# Side-chain edits in a minibinder against a Sphingomonadaceae nuclease

The site on this Sphingomonadaceae nuclease posed a problem of mixed chemistry. Acidic and basic side chains lay among small hydrophobic patches, spread over strands, loops and a helical surface, so a binder had to cover nonpolar groups while accommodating charges of both signs.

Target sequence, which may be one domain of the protein: MAVAALAPSPGEGASDISCSSIFVVDGDTFRCDGKRIRLQGIDAPELDGHCRPGRQCTPGDPIASTDNLEGLMARGTTRCNQTDTDRYGRIVARCTSKGVDLSCEQVRSGHAVLRYAPISC

Starting minibinder, 93 residues: MTKKEIKELANFIKKTFKASYLDYFEDEDGRIKGVFQGKRFLGRFVFNEDENILRLVIFVTNLLLGKRKLAKAKSKKEFKKEVKKLKKELLKN

This is the structural model for those sequences.
């Protein structure tokens, strides 16, 4: 069976990542067994309220955004498919926990905005 | 505060909260971000050099949306004072 005949979802080019140890950093970033993972396609508010010059800061409560992600990930095992490596060597990935896409849920719940590469929700 | 001082304060946090896990890194925007977990506590900190403010959020583990406290400071001395006060408040009934 050819892989091209069954086009997989985002993250095809990387191995599946399954996280044993998770430490949530903020609403779009966490540590998975020591590796930094950034959720693809979203941007969460920062605790310091700052953002890059010339860009609107992501609205919302950064503590609530982080708490929401932590709560989603506490439901079960988090699995990720890497979609990119950014210029800082950080894994960019689509991740699910108990059937819930973490990028999409953070946006749907108001704890992040869609930004960067488009994603399907 | 300097990045060296932030590393010293991360060690202070680890000692104060008896953290079994502490990690921090510099992000793409130049922030130093960290996360720590101890027996009873979980917390996160962010330092923004342009503001010269170190922010800390900490709460009791095993209680989602439970008791939590915030601290922020513009100096090492101020931060240590705030953290000691915050720990005392978190341990109160």

Every structure and binding effect described here was predicted by computation, not measured. Each trial was built on the running best and compared with it, and all edits were made in the binder.

## 1. E28→D + R31→E

E28→D + R31→E was predicted to diminish binding. In the starting design, binder loop residue E28 lay against target Y88 and formed a salt bridge with target R90. Binder R31, on strand 2, rested on target E46 and D48, paired with the charge of D48 and hydrogen-bonded to the backbone of target H50.

The edited binder could not be placed reliably, so its contacts were unknown. A glutamate facing acidic residues may have been repelled, but the edits were not separated. The starting design remained the running best.

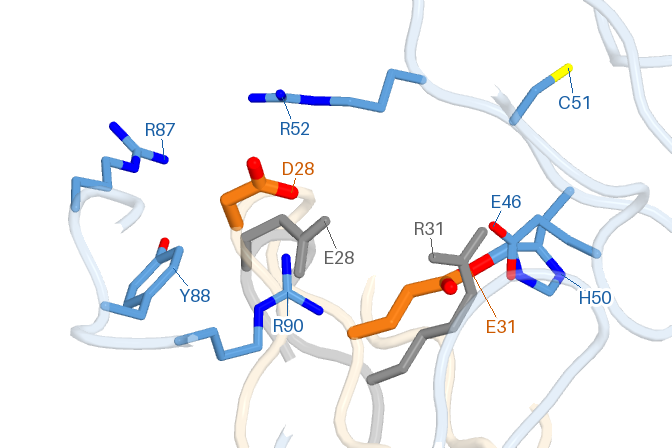
E28→D + R31→E near target E46, H50, Y88 and R90, with old side chains in gray, new ones in orange and target residues in blue. Only one of the repeated predictions is pictured each time, with dashes for its possible hydrogen bonds; a bond that most other predictions lack is treated as absent in the text.

## 2. L70→Q

L70→Q was predicted to stabilize the complex greatly. On binder strand 5, the leucine had only grazed target I63, and the polar glutamine only grazed target L47. Elsewhere, binder D50 gained a hydrogen bond and packing with target H50, and binder V57 met target D48. Packing was lost between binder R55 and target D48, and between binder R68 and target I63. A small shift across the interface may have mattered more than the glutamine's own contact. The edit was carried forward.

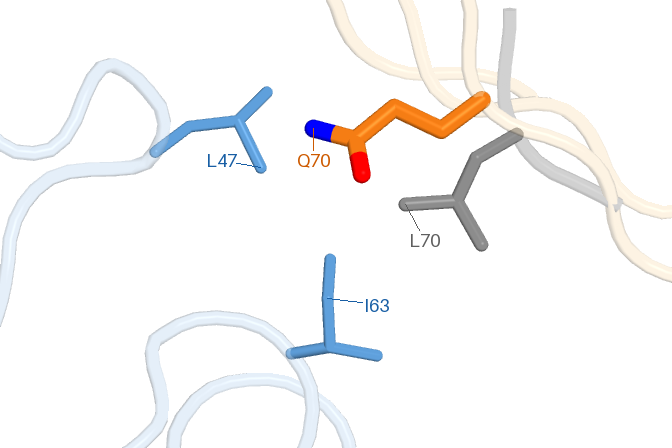
L70→Q beside target L47 and I63.

## 3. N52→G + L91→E

With N52→G + L91→E, the design was predicted to bind better and became the running best. Neither binder position, 52 in a loop or 91 in helix 2, touched the target consistently before or after. Glycine can ease a tight turn and glutamate suits an exposed helix, but the contacts did not explain the gain.

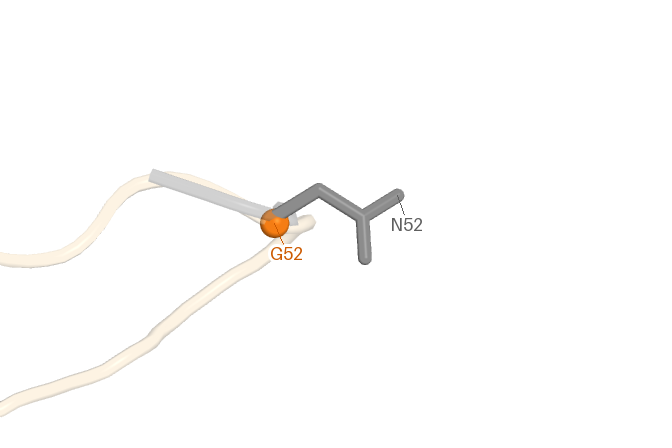
N52→G, with no target residue close enough to be drawn.

## 4. F45→I

F45→I was predicted to destabilize the complex and was discarded. The phenylalanine on binder strand 3 had brushed target L47, whereas isoleucine made no lasting contact. So faint a contact explained little, and the smaller, branched side chain may instead have disturbed the binder's own packing.

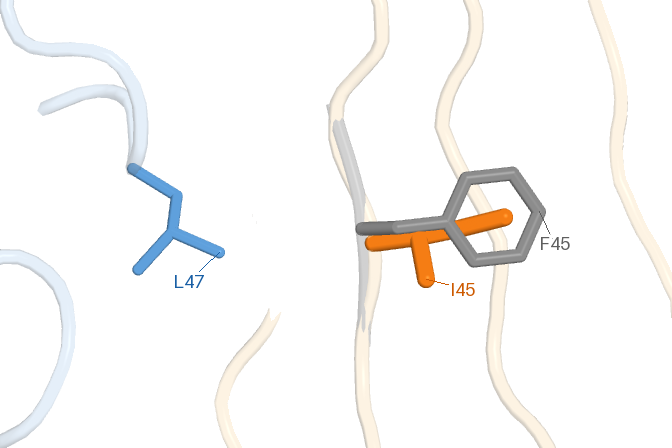
F45→I near target L47.

## 5. F25→S + V57→T

The F25→S + V57→T variant was predicted to bind worse. On binder strand 1, F25 had covered target V25, T29 and R36, while serine hydrogen-bonded to target R31 and R36. On strand 4, binder V57 had packed against target L47 and D48, while threonine scarcely reached D48. Some contacts formed elsewhere, but binder R31 lost its salt bridge to target E46. The new polar bonds probably did not repay the lost nonpolar packing. Neither edit was kept.

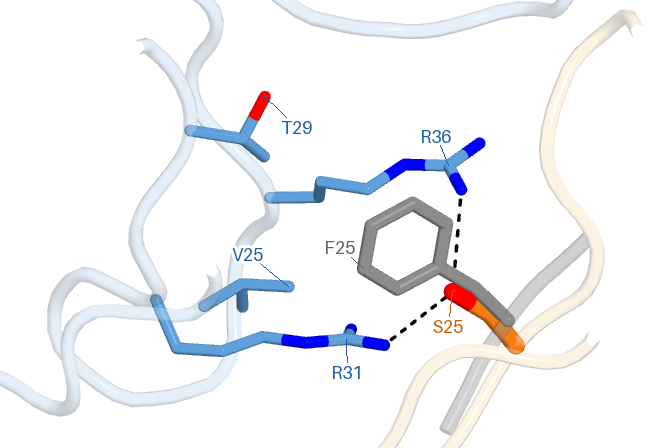
F25→S among target V25, T29, R31 and R36.

## 6. D50→E + G66→N

D50→E + G66→N was predicted to diminish binding sharply. On binder strand 3, the longer glutamate kept the hydrogen bond to target H50 but leaned on target P53 instead of the histidine. Binder position 66, on strand 5, had no persistent target contact in either form, and binder R68 regained packing with target I63. A poorer fit at H50 or the loss of glycine's backbone freedom could have been responsible. The running best was unchanged.

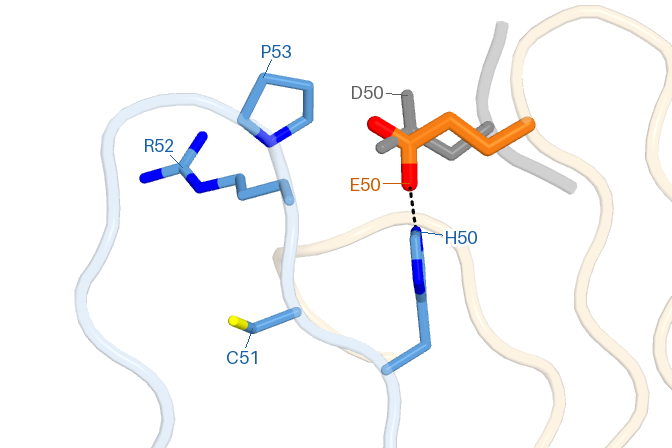
D50→E beside target H50, C51, R52 and P53.

## 7. Q70→L + K76→E

Q70→L + K76→E was predicted to boost binding. Binder position 70 returned to leucine and, like the glutamine, only skimmed target L47 and I63. Position 76, in binder helix 2, made no regular target contact with either charge. The contacts did not account for the result. Since removing this leucine had helped in trial 2, the charge reversal was a plausible contributor, though it was not tested alone. Both edits were carried forward.

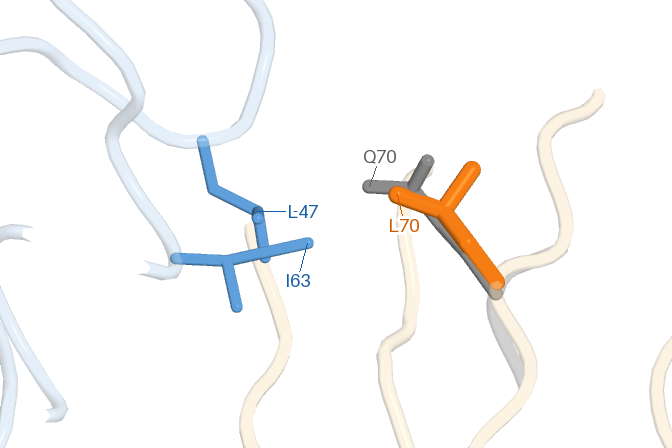
Q70→L beside target L47 and I63.

## 8. V35→I + F59→Y

V35→I + F59→Y was predicted to destabilize the complex severely, and the pair was dropped. On binder strand 2, valine had lightly touched target F23, V24 and V25, whereas isoleucine settled against F23. On strand 4, tyrosine covered target L47 and I63 as phenylalanine had. Binder R44 and E51 gained contacts, but binder K33 lost its packing with target V25. A hydroxyl on a hydrophobic patch, or extra bulk at position 35, may have carried the cost.

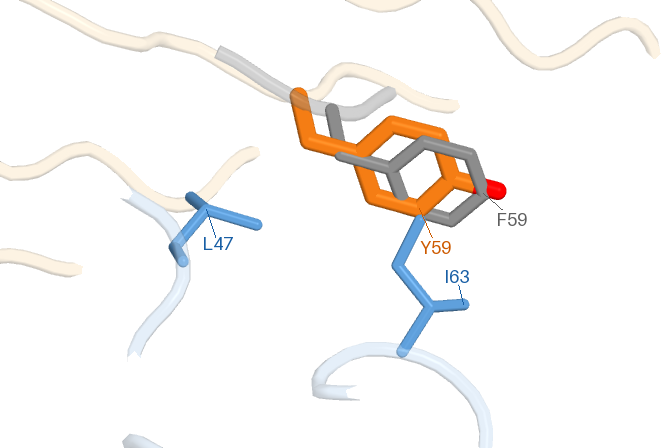
F59→Y against target L47 and I63.

## 9. D29→E

D29→E was predicted to leave binding about the same. The aspartate in this binder loop had hardly reached target R52 and R55, while the longer glutamate lay along target R52 and formed a salt bridge with target R55. Such a pair may gain little once the loss of bound water and side-chain freedom is paid for. The edit was not adopted.

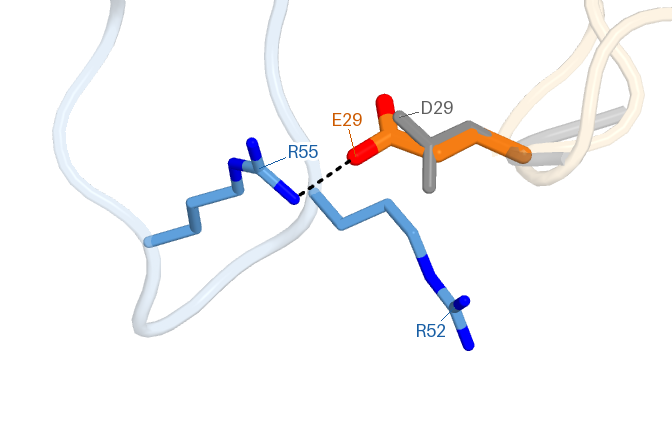
D29→E near target R52 and R55.

## 10. R31→Y + N48→H

The design carrying R31→Y + N48→H was predicted to bind far worse. Tyrosine preserved binder R31's hydrogen bond to the target H50 backbone but not its salt bridges to target E46 and D48. On binder strand 3, N48 had hydrogen-bonded to target D48, whereas histidine found no stable partner. Binder D50 also lost its hold on target H50. Together the edits appeared to dismantle much of the polar network around this target loop, and both were rejected.

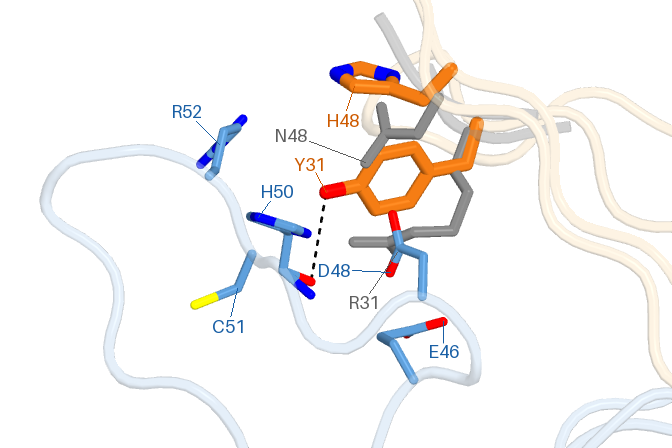
R31→Y + N48→H near target E46, D48 and H50.

## 11. F25→E

For F25→E, predicted binding was essentially unchanged. The binder's ring had rested on target V25, T29 and R36, while glutamate lay against target R31 and R36 and formed salt bridges with them. Charge pairing apparently made up for the lost aromatic packing, suggesting that this position could use either the nonpolar or the basic side of its surroundings. The running best kept phenylalanine.

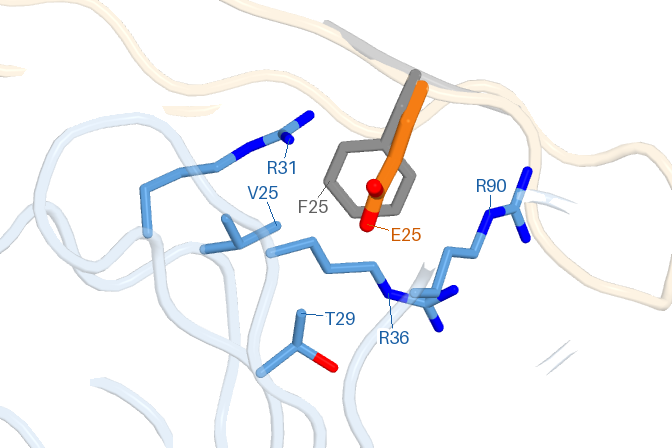
F25→E among target V25, T29, R31, R36 and R90.

## 12. D27→Y + R31→Y

D27→Y + R31→Y was predicted to diminish binding greatly. On binder strand 1, D27 had sat near the like charge of target E46, and its replacement packed against target R52 and Y88 and hydrogen-bonded to target R90. Binder Y31 offered hydrogen bonds to target E46 and D48 in place of arginine's salt bridges. Binder F25 also left target V25 and T29 for Y88. The new contacts seemingly could not offset the lost charge and altered packing, and the running best stood.

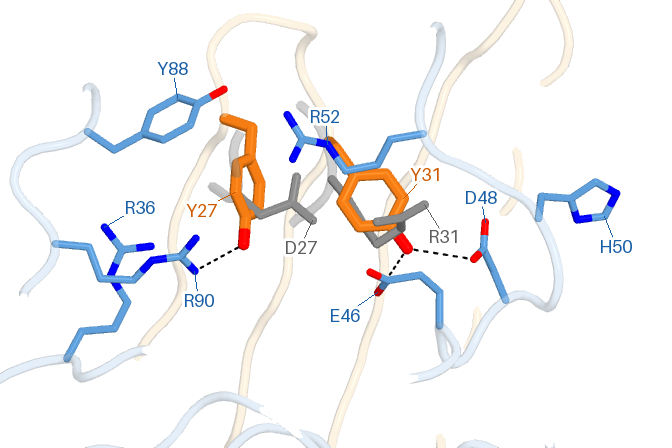
D27→Y + R31→Y near target E46, D48, R52, Y88 and R90.

## 13. R31→S

R31→S was predicted to destabilize the complex and was not retained. The short, neutral serine kept none of the binder arginine's contacts with target E46, D48 and H50. Binder D27 gained a salt bridge to target R90, while binder F25 slipped off target T29. This trial isolated position 31 and supported the inference, consistent with the glutamate and tyrosine variants, that this acidic loop favored a long, positive side chain.

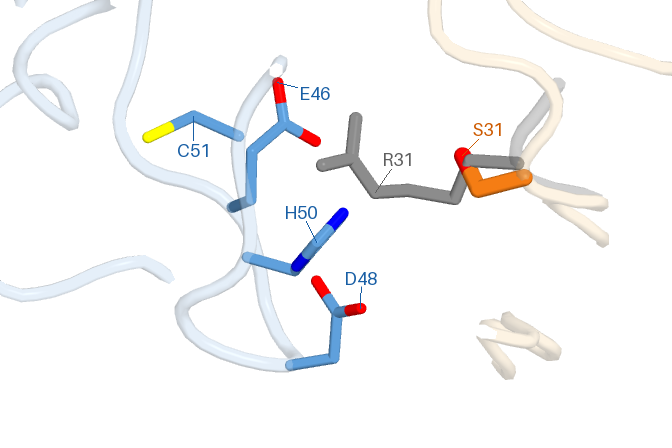
R31→S near target E46, D48, H50 and C51.

## 14. R44→L + D50→N

With R44→L + D50→N, the design was predicted to bind much worse. On binder strand 3, R44 had hydrogen-bonded to the target V24 backbone, rested on target T66 and paired with target E70. Leucine only packed against target V25. Binder N50 did not hold target H50 as aspartate had, and binder R31 lost its bond to that residue's backbone, although binder D29 and R31 made new contacts with it. Either edit could have been costly, and neither was kept.

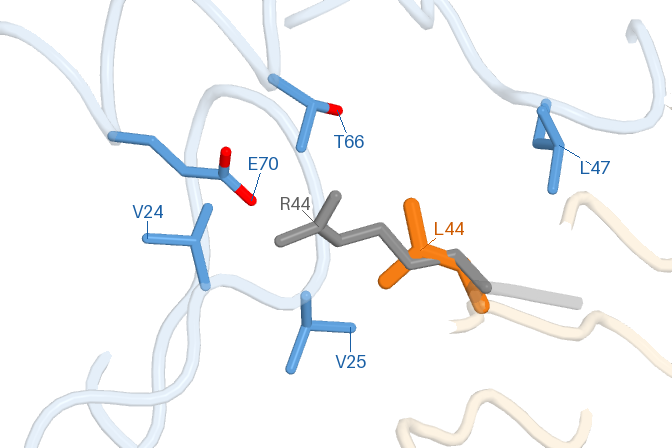
R44→L among target V24, V25, L47, T66 and E70.

## 15. D27→N + R68→Q

D27→N + R68→Q was predicted to diminish binding. Asparagine removed the binder's negative charge near target E46 and hydrogen-bonded to target R90. On binder strand 5, however, glutamine made only glancing contact with target D67, where arginine had formed a salt bridge. Binder F25 again lost target T29. These losses may have outweighed any relief of repulsion, and the pair was set aside.

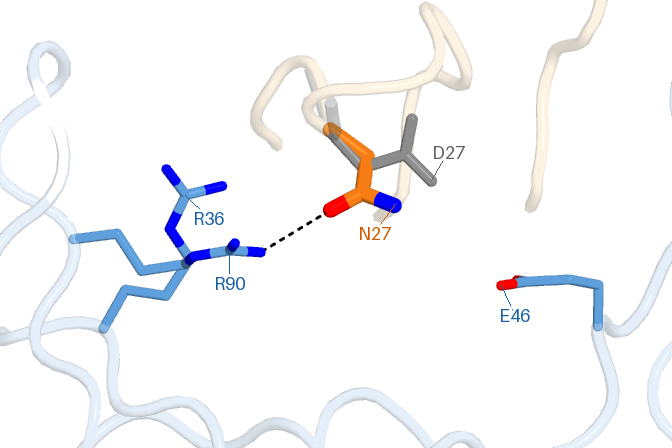
D27→N near target R36, E46 and R90.

## 16. Q37→E + N48→S

Q37→E + N48→S was predicted to destabilize the complex. On binder strand 2, glutamate packed against target F23, which glutamine had only brushed, and binder S48 retained asparagine's hydrogen bond to target D48. Binder V35 and R44 gained contacts around target F23 and V25, while binder F25 lost target T29. These changes gave no clear reason for the decline, and the running best remained in place.

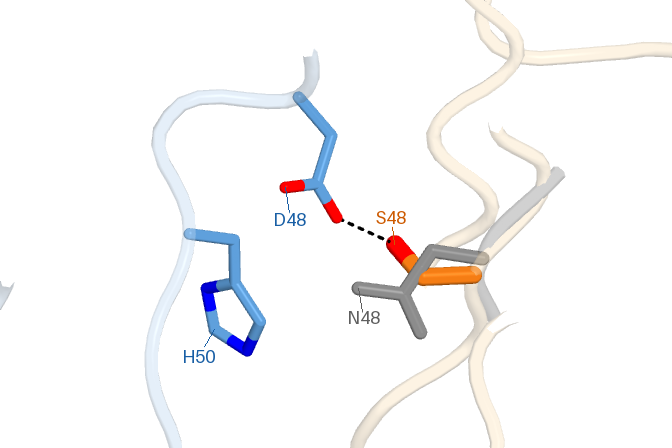
N48→S beside target D48 and H50.

## The resulting design and the target's preferences

The overall best design came from trial 7 and was predicted to bind far better than the start. Because position 70 had reverted, its net edits were N52→G + K76→E + L91→E. None of these residues touched the target consistently, so their benefit was presumably indirect, through the binder's conformation or overall charge.

Final sequence: MTKKEIKELANFIKKTFKASYLDYFEDEDGRIKGVFQGKRFLGRFVFNEDEGILRLVIFVTNLLLGKRKLAKAKSEKEFKKEVKKLKKELEKN

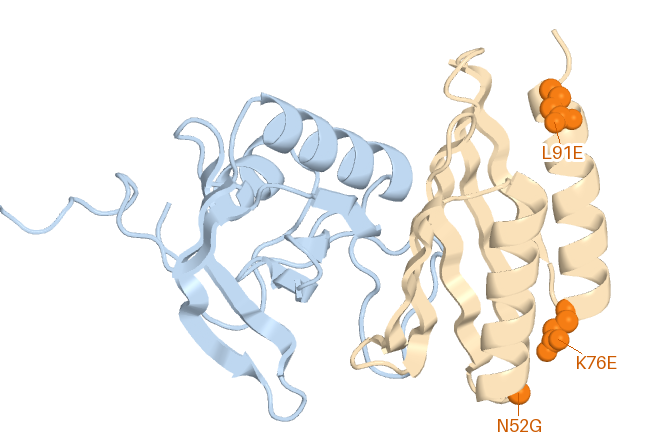
The whole final complex, with the target in pale blue, the binder in pale orange and side chains that differ from the start as orange spheres.

The predictions favored a binder sheet that met the target's acids with long, positive side chains. The best-supported case was binder R31 against target E46 and D48, since every variant lacking it fared worse. Binder R44 paired with target E70 and binder R68 with target D67, though each was replaced only alongside another edit. Binder K33, never edited, bridged target D26 and E46. Short polar residues completed the network, with binder N48 at target D48 and binder D50 at target H50, while binder D23 and E28 paired with target arginines.

The modelled packing came from residues such as binder V46, V57 and F59 around target L47, binder Y21 on target F23, and binder F25, where glutamate did about as well. Overall, the predictions favored keeping positions 57 and 59 nonpolar, retaining phenylalanine at 45 and avoiding neutral or acidic replacements for binder R31. They also counted against giving up the salt bridges of binder R44 and R68, even in designs that gained other contacts.